Q: An exposed phenylalanine on a target loop lies between the binder's helices. What surrounds it? The target is large ribosomal subunit protein eL33: MEAVISNYRSGARTQKPNQIVLEIEETKNKDDVKALLGRKVEWTTPGGNKINGEITRVHGNKGNVIAKFERGLPGQAFGTKVQIL

The starting design is a 94-residue minibinder: SSYFIFNFLYNIYYYLKREYGFSIEQVYRIRERFKELEGREYYLEFERLYERGDDRGMRRVFRGFRRQFLRFLRREVPVERERKREEERRRQQQ

The predicted pose of the binder on its target:
Amino acid sequence: MEAVISNYRSGARTQKPNQIVLEIEETKNKDDVKALLGRKVEWTTPGGNKINGEITRVHGNKGNVIAKFERGLPGQAFGTKVQIL
Amino acid sequence: SSYFIFNFLYNIYYYLKREYGFSIEQVYRIRERFKELEGREYYLEFERLYERGDDRGMRRVFRGFRRQFLRFLRREVPVERERKREEERRRQQQ
């Protein structure tokens, strides 16, 4: 199952580059995504390196989630795919 | 340190969404085509420079990337709009 990186999770005055909004085509509402909470995720860099994370929250009402990654993703990660394991 | 790359790509997505109704998936397709056809080396260089913390290097490479990506985008937007119209037409027929 794949998701697309659509944004950072914003704090009041800062962006949090290790907390990422994911858009998932298969999910259409928040009930679809509740079963995904706790699932592991993986982003692969252009060079083939992997950065791991986990789905931690429902985001909004259209089937999006927030994943927390072990470290900040580089800016080129925007709009690329993440694997949901 | 690579926020300017993110901000550029996010602003492009927001513009395409507002002006053409593009989804994040459509923007992903455009970016993958750019990477495959013209831009792969930019992404590898950004990764290398990001790992080294070389912000000046990333800004230098970014100037070329932005210019080339915007030229590609001008060519690709009409193609993606036509694909969307075709998808909508097929959906209405079913």

A: That residue is target F78. The binder's first helix lies against it and nearby G75 and Q76, while the second stretches from target V4 to the loops holding target P46 and P74. All structures and outcomes here are computed, not measured.

Q: The first mutant is Y10R+Y50W. Binder Y10 rests on target F78, and binder Y50 touches target P74 and hydrogen-bonds to the G72 backbone. Does the pair strengthen predicted binding?

A: Yes, and it becomes the working design. R10 still touches target F78, while W50 trades the hydrogen bond for contact with target I51, R71, L73 and P74. The broader ring plausibly helps, though the edits are not separated.

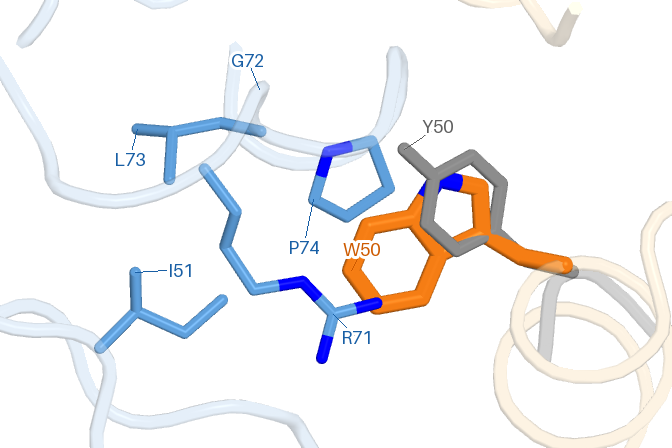
Binder Y50W, with the old side chain in gray, the new in orange, and target I51, R71, G72, L73 and P74 in blue. Only one of the repeated predictions is pictured each time, with dashes for its possible hydrogen bonds; the discussion ignores those that don't recur across predictions.

Q: F6L+W50K replaces that tryptophan along with binder F6, which touches target N7, Y8, G75 and F78. Does it leave binding unchanged?

A: No, predicted binding drops sharply. The binder cannot be placed reliably, so its contacts are unknown. A flexible, charged lysine may be a poor substitute for the ring, but either edit could be responsible.

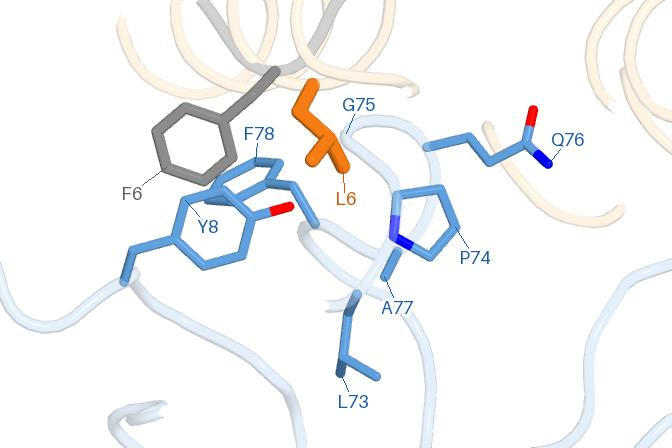
Binder F6L laid onto the earlier design's pose, beside target Y8, G75, Q76 and F78.

Q: Is F6V, removing the same phenyl ring on its own, expected to keep, gain or lose binding?

A: It is likely to keep it, and the working design stays. V6 touches target Y8 and G75 but not N7 or F78. Binder L9 picks up contact with target F78, which may compensate.

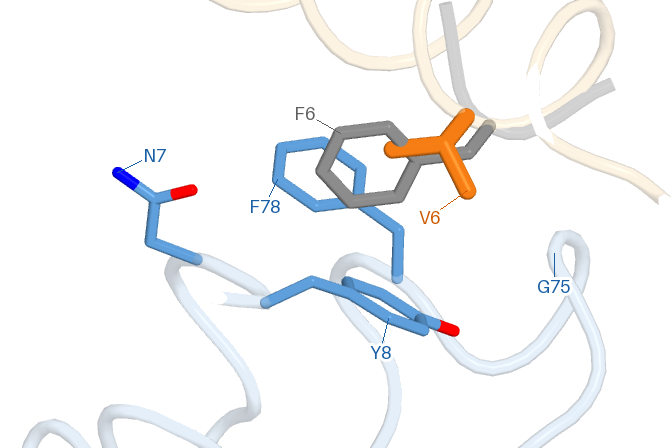
Binder F6V with target N7, Y8, G75 and F78.

Q: W50V shrinks the binder residue covering target I51, R71, L73 and P74. Does it bring stronger binding?

A: No, modelled binding weakens. V50 reaches only target P74, and binder E51 loses its salt bridge to target R71. Valine seems too short to span this patch.

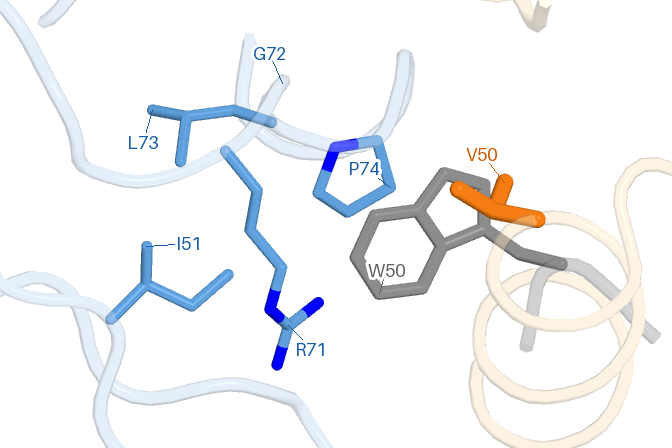
Binder W50V with target I51, R71, L73 and P74.

Q: F6S puts a small polar residue where the binder's ring meets target N7, Y8, G75 and F78. Is binding unchanged?

A: Yes, it is predicted to be about the same, and the edit is not kept. S6 still touches target Y8 and G75, suggesting that the ring's other contacts add little.

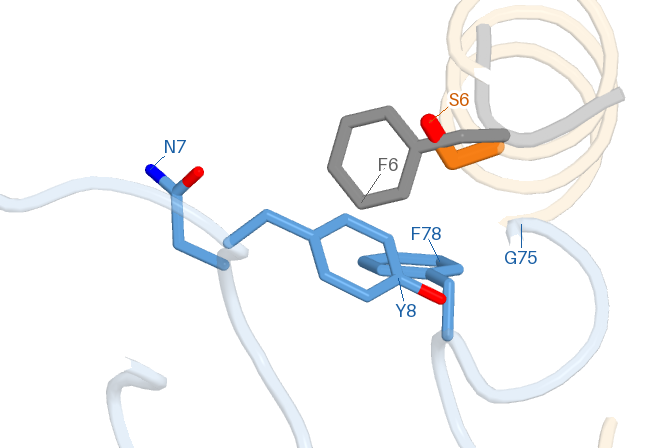
Binder F6S with target N7, Y8, G75 and F78.

Q: Binder E47 lies against target T45 and hydrogen-bonds to it, to N49 and to the G47 backbone. What is expected of E47L?

A: It is likely to lose binding. L47 stays against target T45, but its side chain cannot make hydrogen bonds and apparently offers too little in their place.

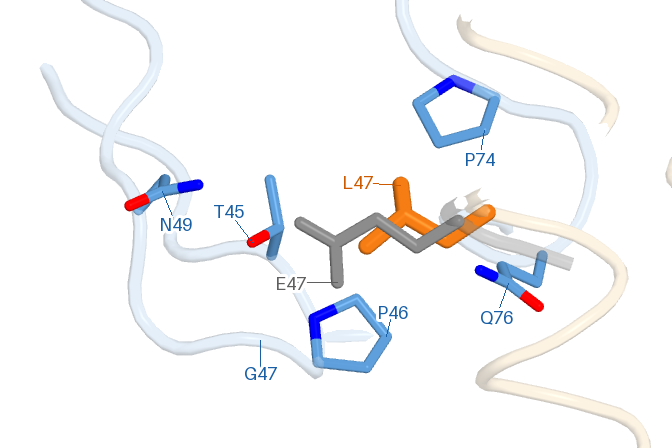
Binder E47L with target T45, G47 and N49.

Q: W50M offers target I51, R71, L73 and P74 a long nonpolar chain instead of the ring. Does binding strengthen?

A: No, it is predicted to be far weaker, with no dependable placement of the binder. The patch may need a broad, rigid surface, though there are no contacts to explain why methionine fares worse than valine.

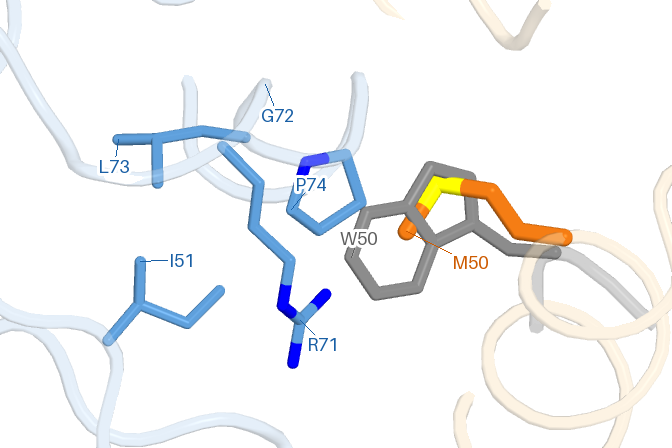
Binder W50M with target I51, R71, L73 and P74.

Q: Binder L44 leans on target P46. Does L44R leave binding as it is?

A: No, computed binding goes down. R44 finds no lasting contact with the target. Proline's ring is a small nonpolar surface that probably suits leucine better than a charged chain drawn toward water.

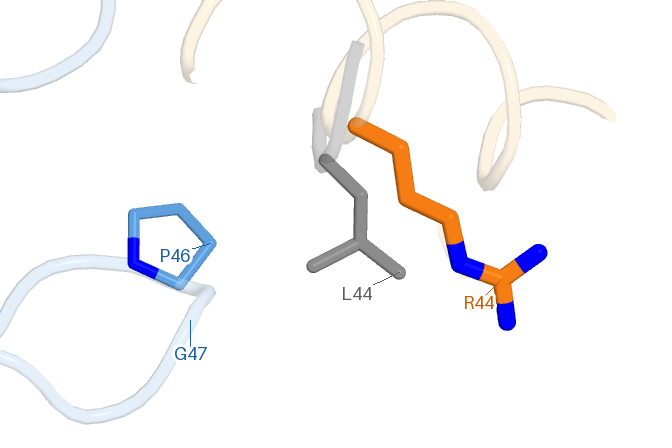
Binder L44R with target P46 and G47.

Q: Binder E25, on the second helix, only grazes target K81. Should E25F keep, gain or lose binding?

A: A large gain is predicted, and this becomes the working design. F25 lies across target V4, E23, I24 and E25. Binder I24 also gains contact with target S6, binder L9 with target F78, and binder Y14 hydrogen-bonds to target N7. The ring likely covers unused surface while removing a negative charge from beside the target's glutamates.

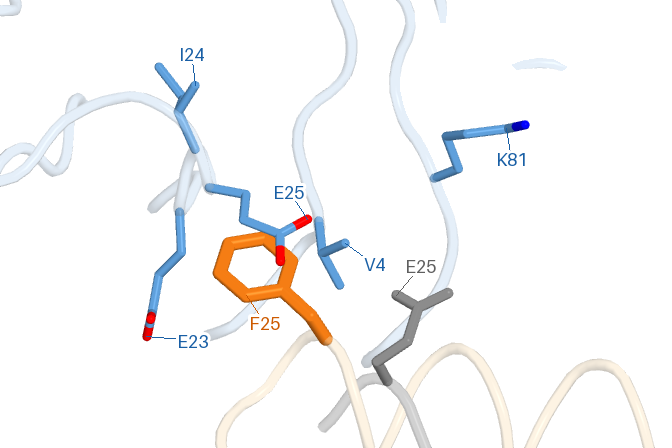
Binder E25F with target V4, E23, I24, E25 and K81.

Q: R10V+F25I replaces that new ring and binder R10, which now hydrogen-bonds to target N7 as well as touching F78. Does it improve on the working design?

A: No, predicted binding falls steeply. V10 keeps target F78, but neither it nor binder Y14 bonds to target N7, and I25 merely brushes target V4 and E25. Both losses may contribute.

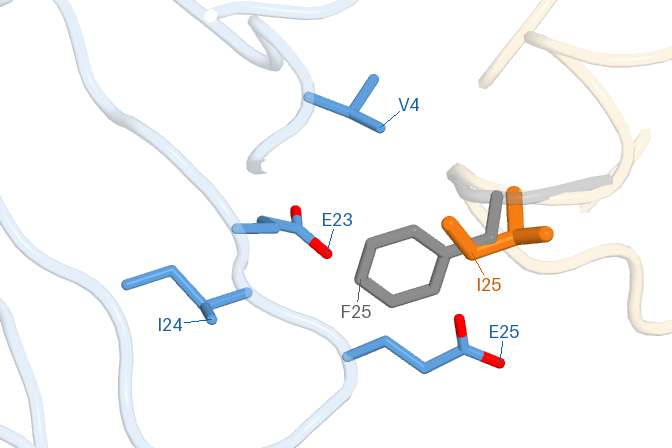
Binder F25I with target V4, E23, I24 and E25.

Q: F6T+F25W changes the binder's ring near target Y8 and F78 and its ring over target V4 and E23. Is binding unchanged?

A: Yes, roughly, in the prediction, so neither edit is kept. T6 touches target Y8, W25 covers target E2, A3, V4 and E25, and binder Y14 loses its bond to target N7. Another aromatic residue seems able to serve at position 25.

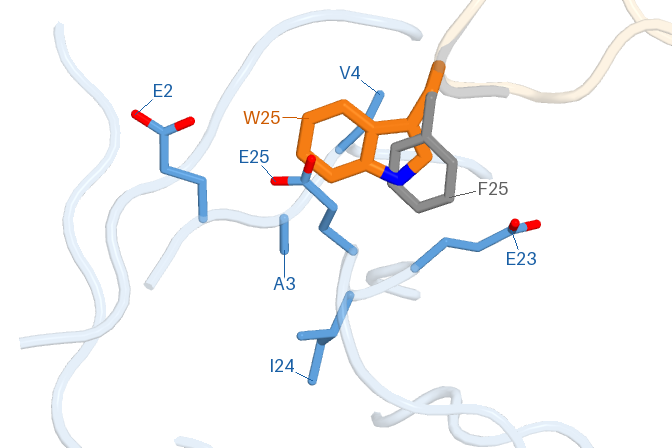
Binder F25W with target E2, A3, V4 and E25.

Q: What is expected of F6P, at the first-helix position facing target N7, Y8, G75 and F78?

A: It is likely to lose a great deal of binding. P6 touches target Y8 and G75, just as valine and serine do, so the cause probably lies in the backbone. Proline lacks an amide hydrogen and may distort the start of the helix. In keeping with that, binder S2 loses its hydrogen bond to the target G75 backbone, and binder Y14 its bond to target N7.

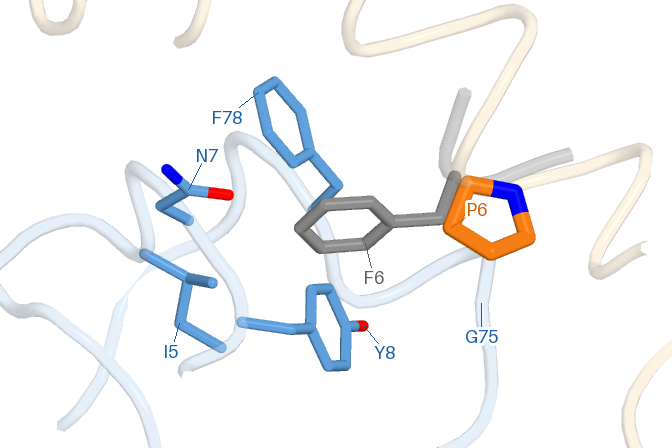
Binder F6P with target N7, Y8, G75 and F78.

Q: Binder R31 hydrogen-bonds to the backbone of target Q76 and F78. Does R31F bring stronger binding?

A: Yes, stronger binding is predicted, and the edit joins the working design. F31 settles against target F78 and G79, and binder L9 regains target Q76, although the bond from binder Y14 to target N7 goes. Glycine leaves room for a flat ring, and burying that surface may be worth more than hydrogen bonds that compete with water.

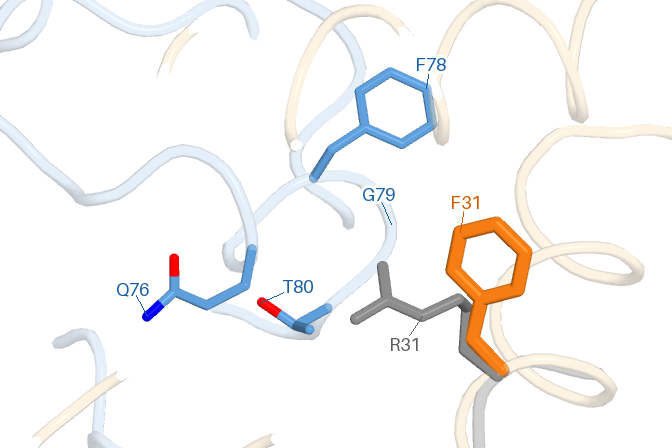
Binder R31F with target Q76, F78, G79 and T80.

Q: Binder Y3 sits against target Y8 and Q15. Does Y3N leave binding unchanged?

A: Yes, modelled binding is about level, and Y3 stays. N3 hardly reaches target Y8, so this contact at the rim appears dispensable.

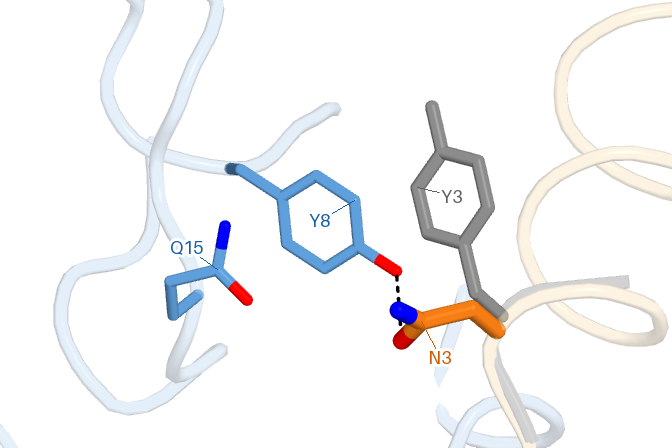
Binder Y3N with target Y8 and Q15.

Q: F6I+E47L removes the binder's ring by target Y8 and F78 and its hydrogen bonds to target T45, G47 and N49. Should it keep, gain or lose binding?

A: A loss is expected. I6 touches target Y8 and G75, L47 only target T45, and binder I5 and L9 slip off target Q76. Since E47L also does worse alone, it is the likelier cause.

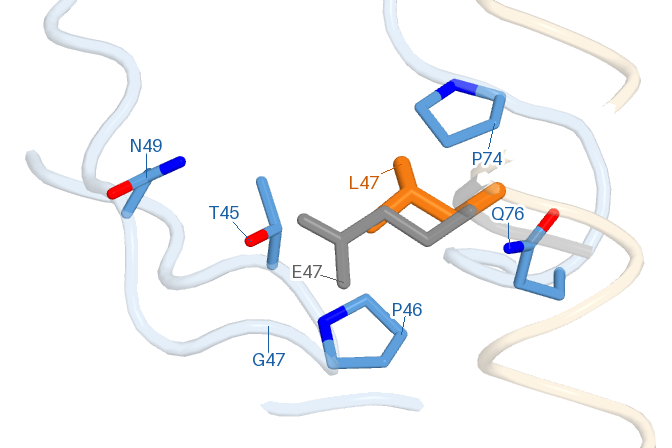
Binder E47L with target T45, P46, G47 and N49.

Q: R10E reverses the charge of the binder residue that bonds to target N7 and rests on F78. Does binding strengthen?

A: No, it is predicted to weaken. E10 keeps target F78 but loses the bond to N7, perhaps because glutamate cannot donate a hydrogen bond as arginine does. The charge itself may also matter.

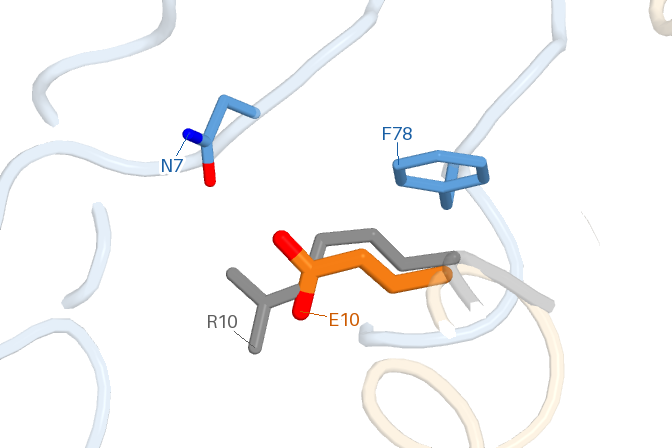
Binder R10E with target N7 and F78.

Q: Y3Q+E47Y alters the binder's contact with target Y8 and Q15 and its bonds to target T45, G47 and N49. Is binding unchanged?

A: Yes, it is computed to be much the same, and the edits are not kept. Q3 skims target Y8 and Q15, while Y47 gives up the hydrogen bonds and lies on target T45 and P46. The ring may repay that loss as leucine does not, though contacts also shift elsewhere.

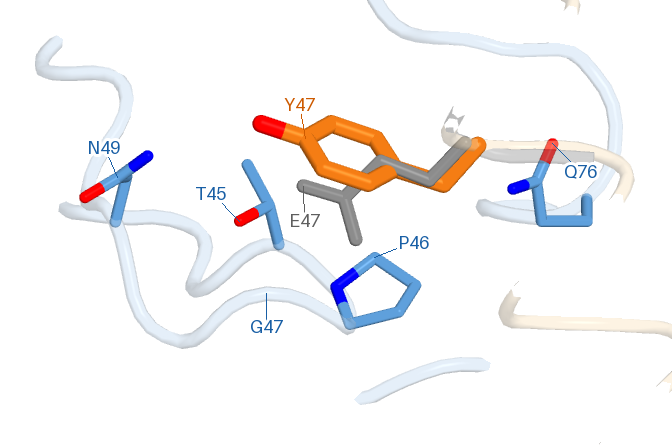
Binder E47Y with target T45, P46, G47 and N49.

Q: Which design comes out best overall?

A: The one carrying Y10R+E25F+R31F+Y50W, which is predicted to bind far better than the start and has a confidently modelled interface. Its sequence is: SSYFIFNFLRNIYYYLKREYGFSIFQVYRIFERFKELEGREYYLEFERLWERGDDRGMRRVFRGFRRQFLRFLRREVPVERERKREEERRRQQQ

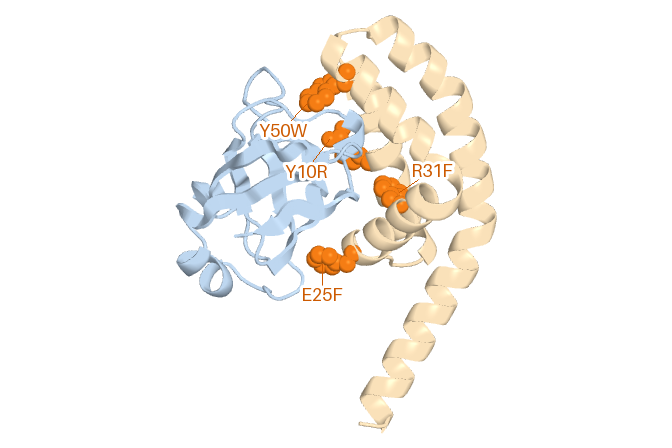
The final complex, with the target in pale blue, the binder in pale orange and the side chains that differ from the start as orange spheres.

Q: What does this target want from a binder?

A: The predictions favor aromatic rings along the binder's second helix: phenylalanine, or probably tryptophan, at 25 over target V4, phenylalanine at 31 against target F78 and G79, and tryptophan at 50 across target I51, R71 and P74. They also favor binder L44 on target P46 and binder R10 reaching target N7 and F78. Binder position 47 does well with a glutamate bonding around target T45, and seems to accept tyrosine. Binder positions 3 and 6 tolerate smaller, polar residues.

On the binder, the predictions argue against proline at 6, glutamate at 10 or 25, arginine at 44, leucine at 47, and valine or methionine at 50. Valine at 10, isoleucine at 25 and lysine at 50 are suspect too, though each appears only alongside another edit.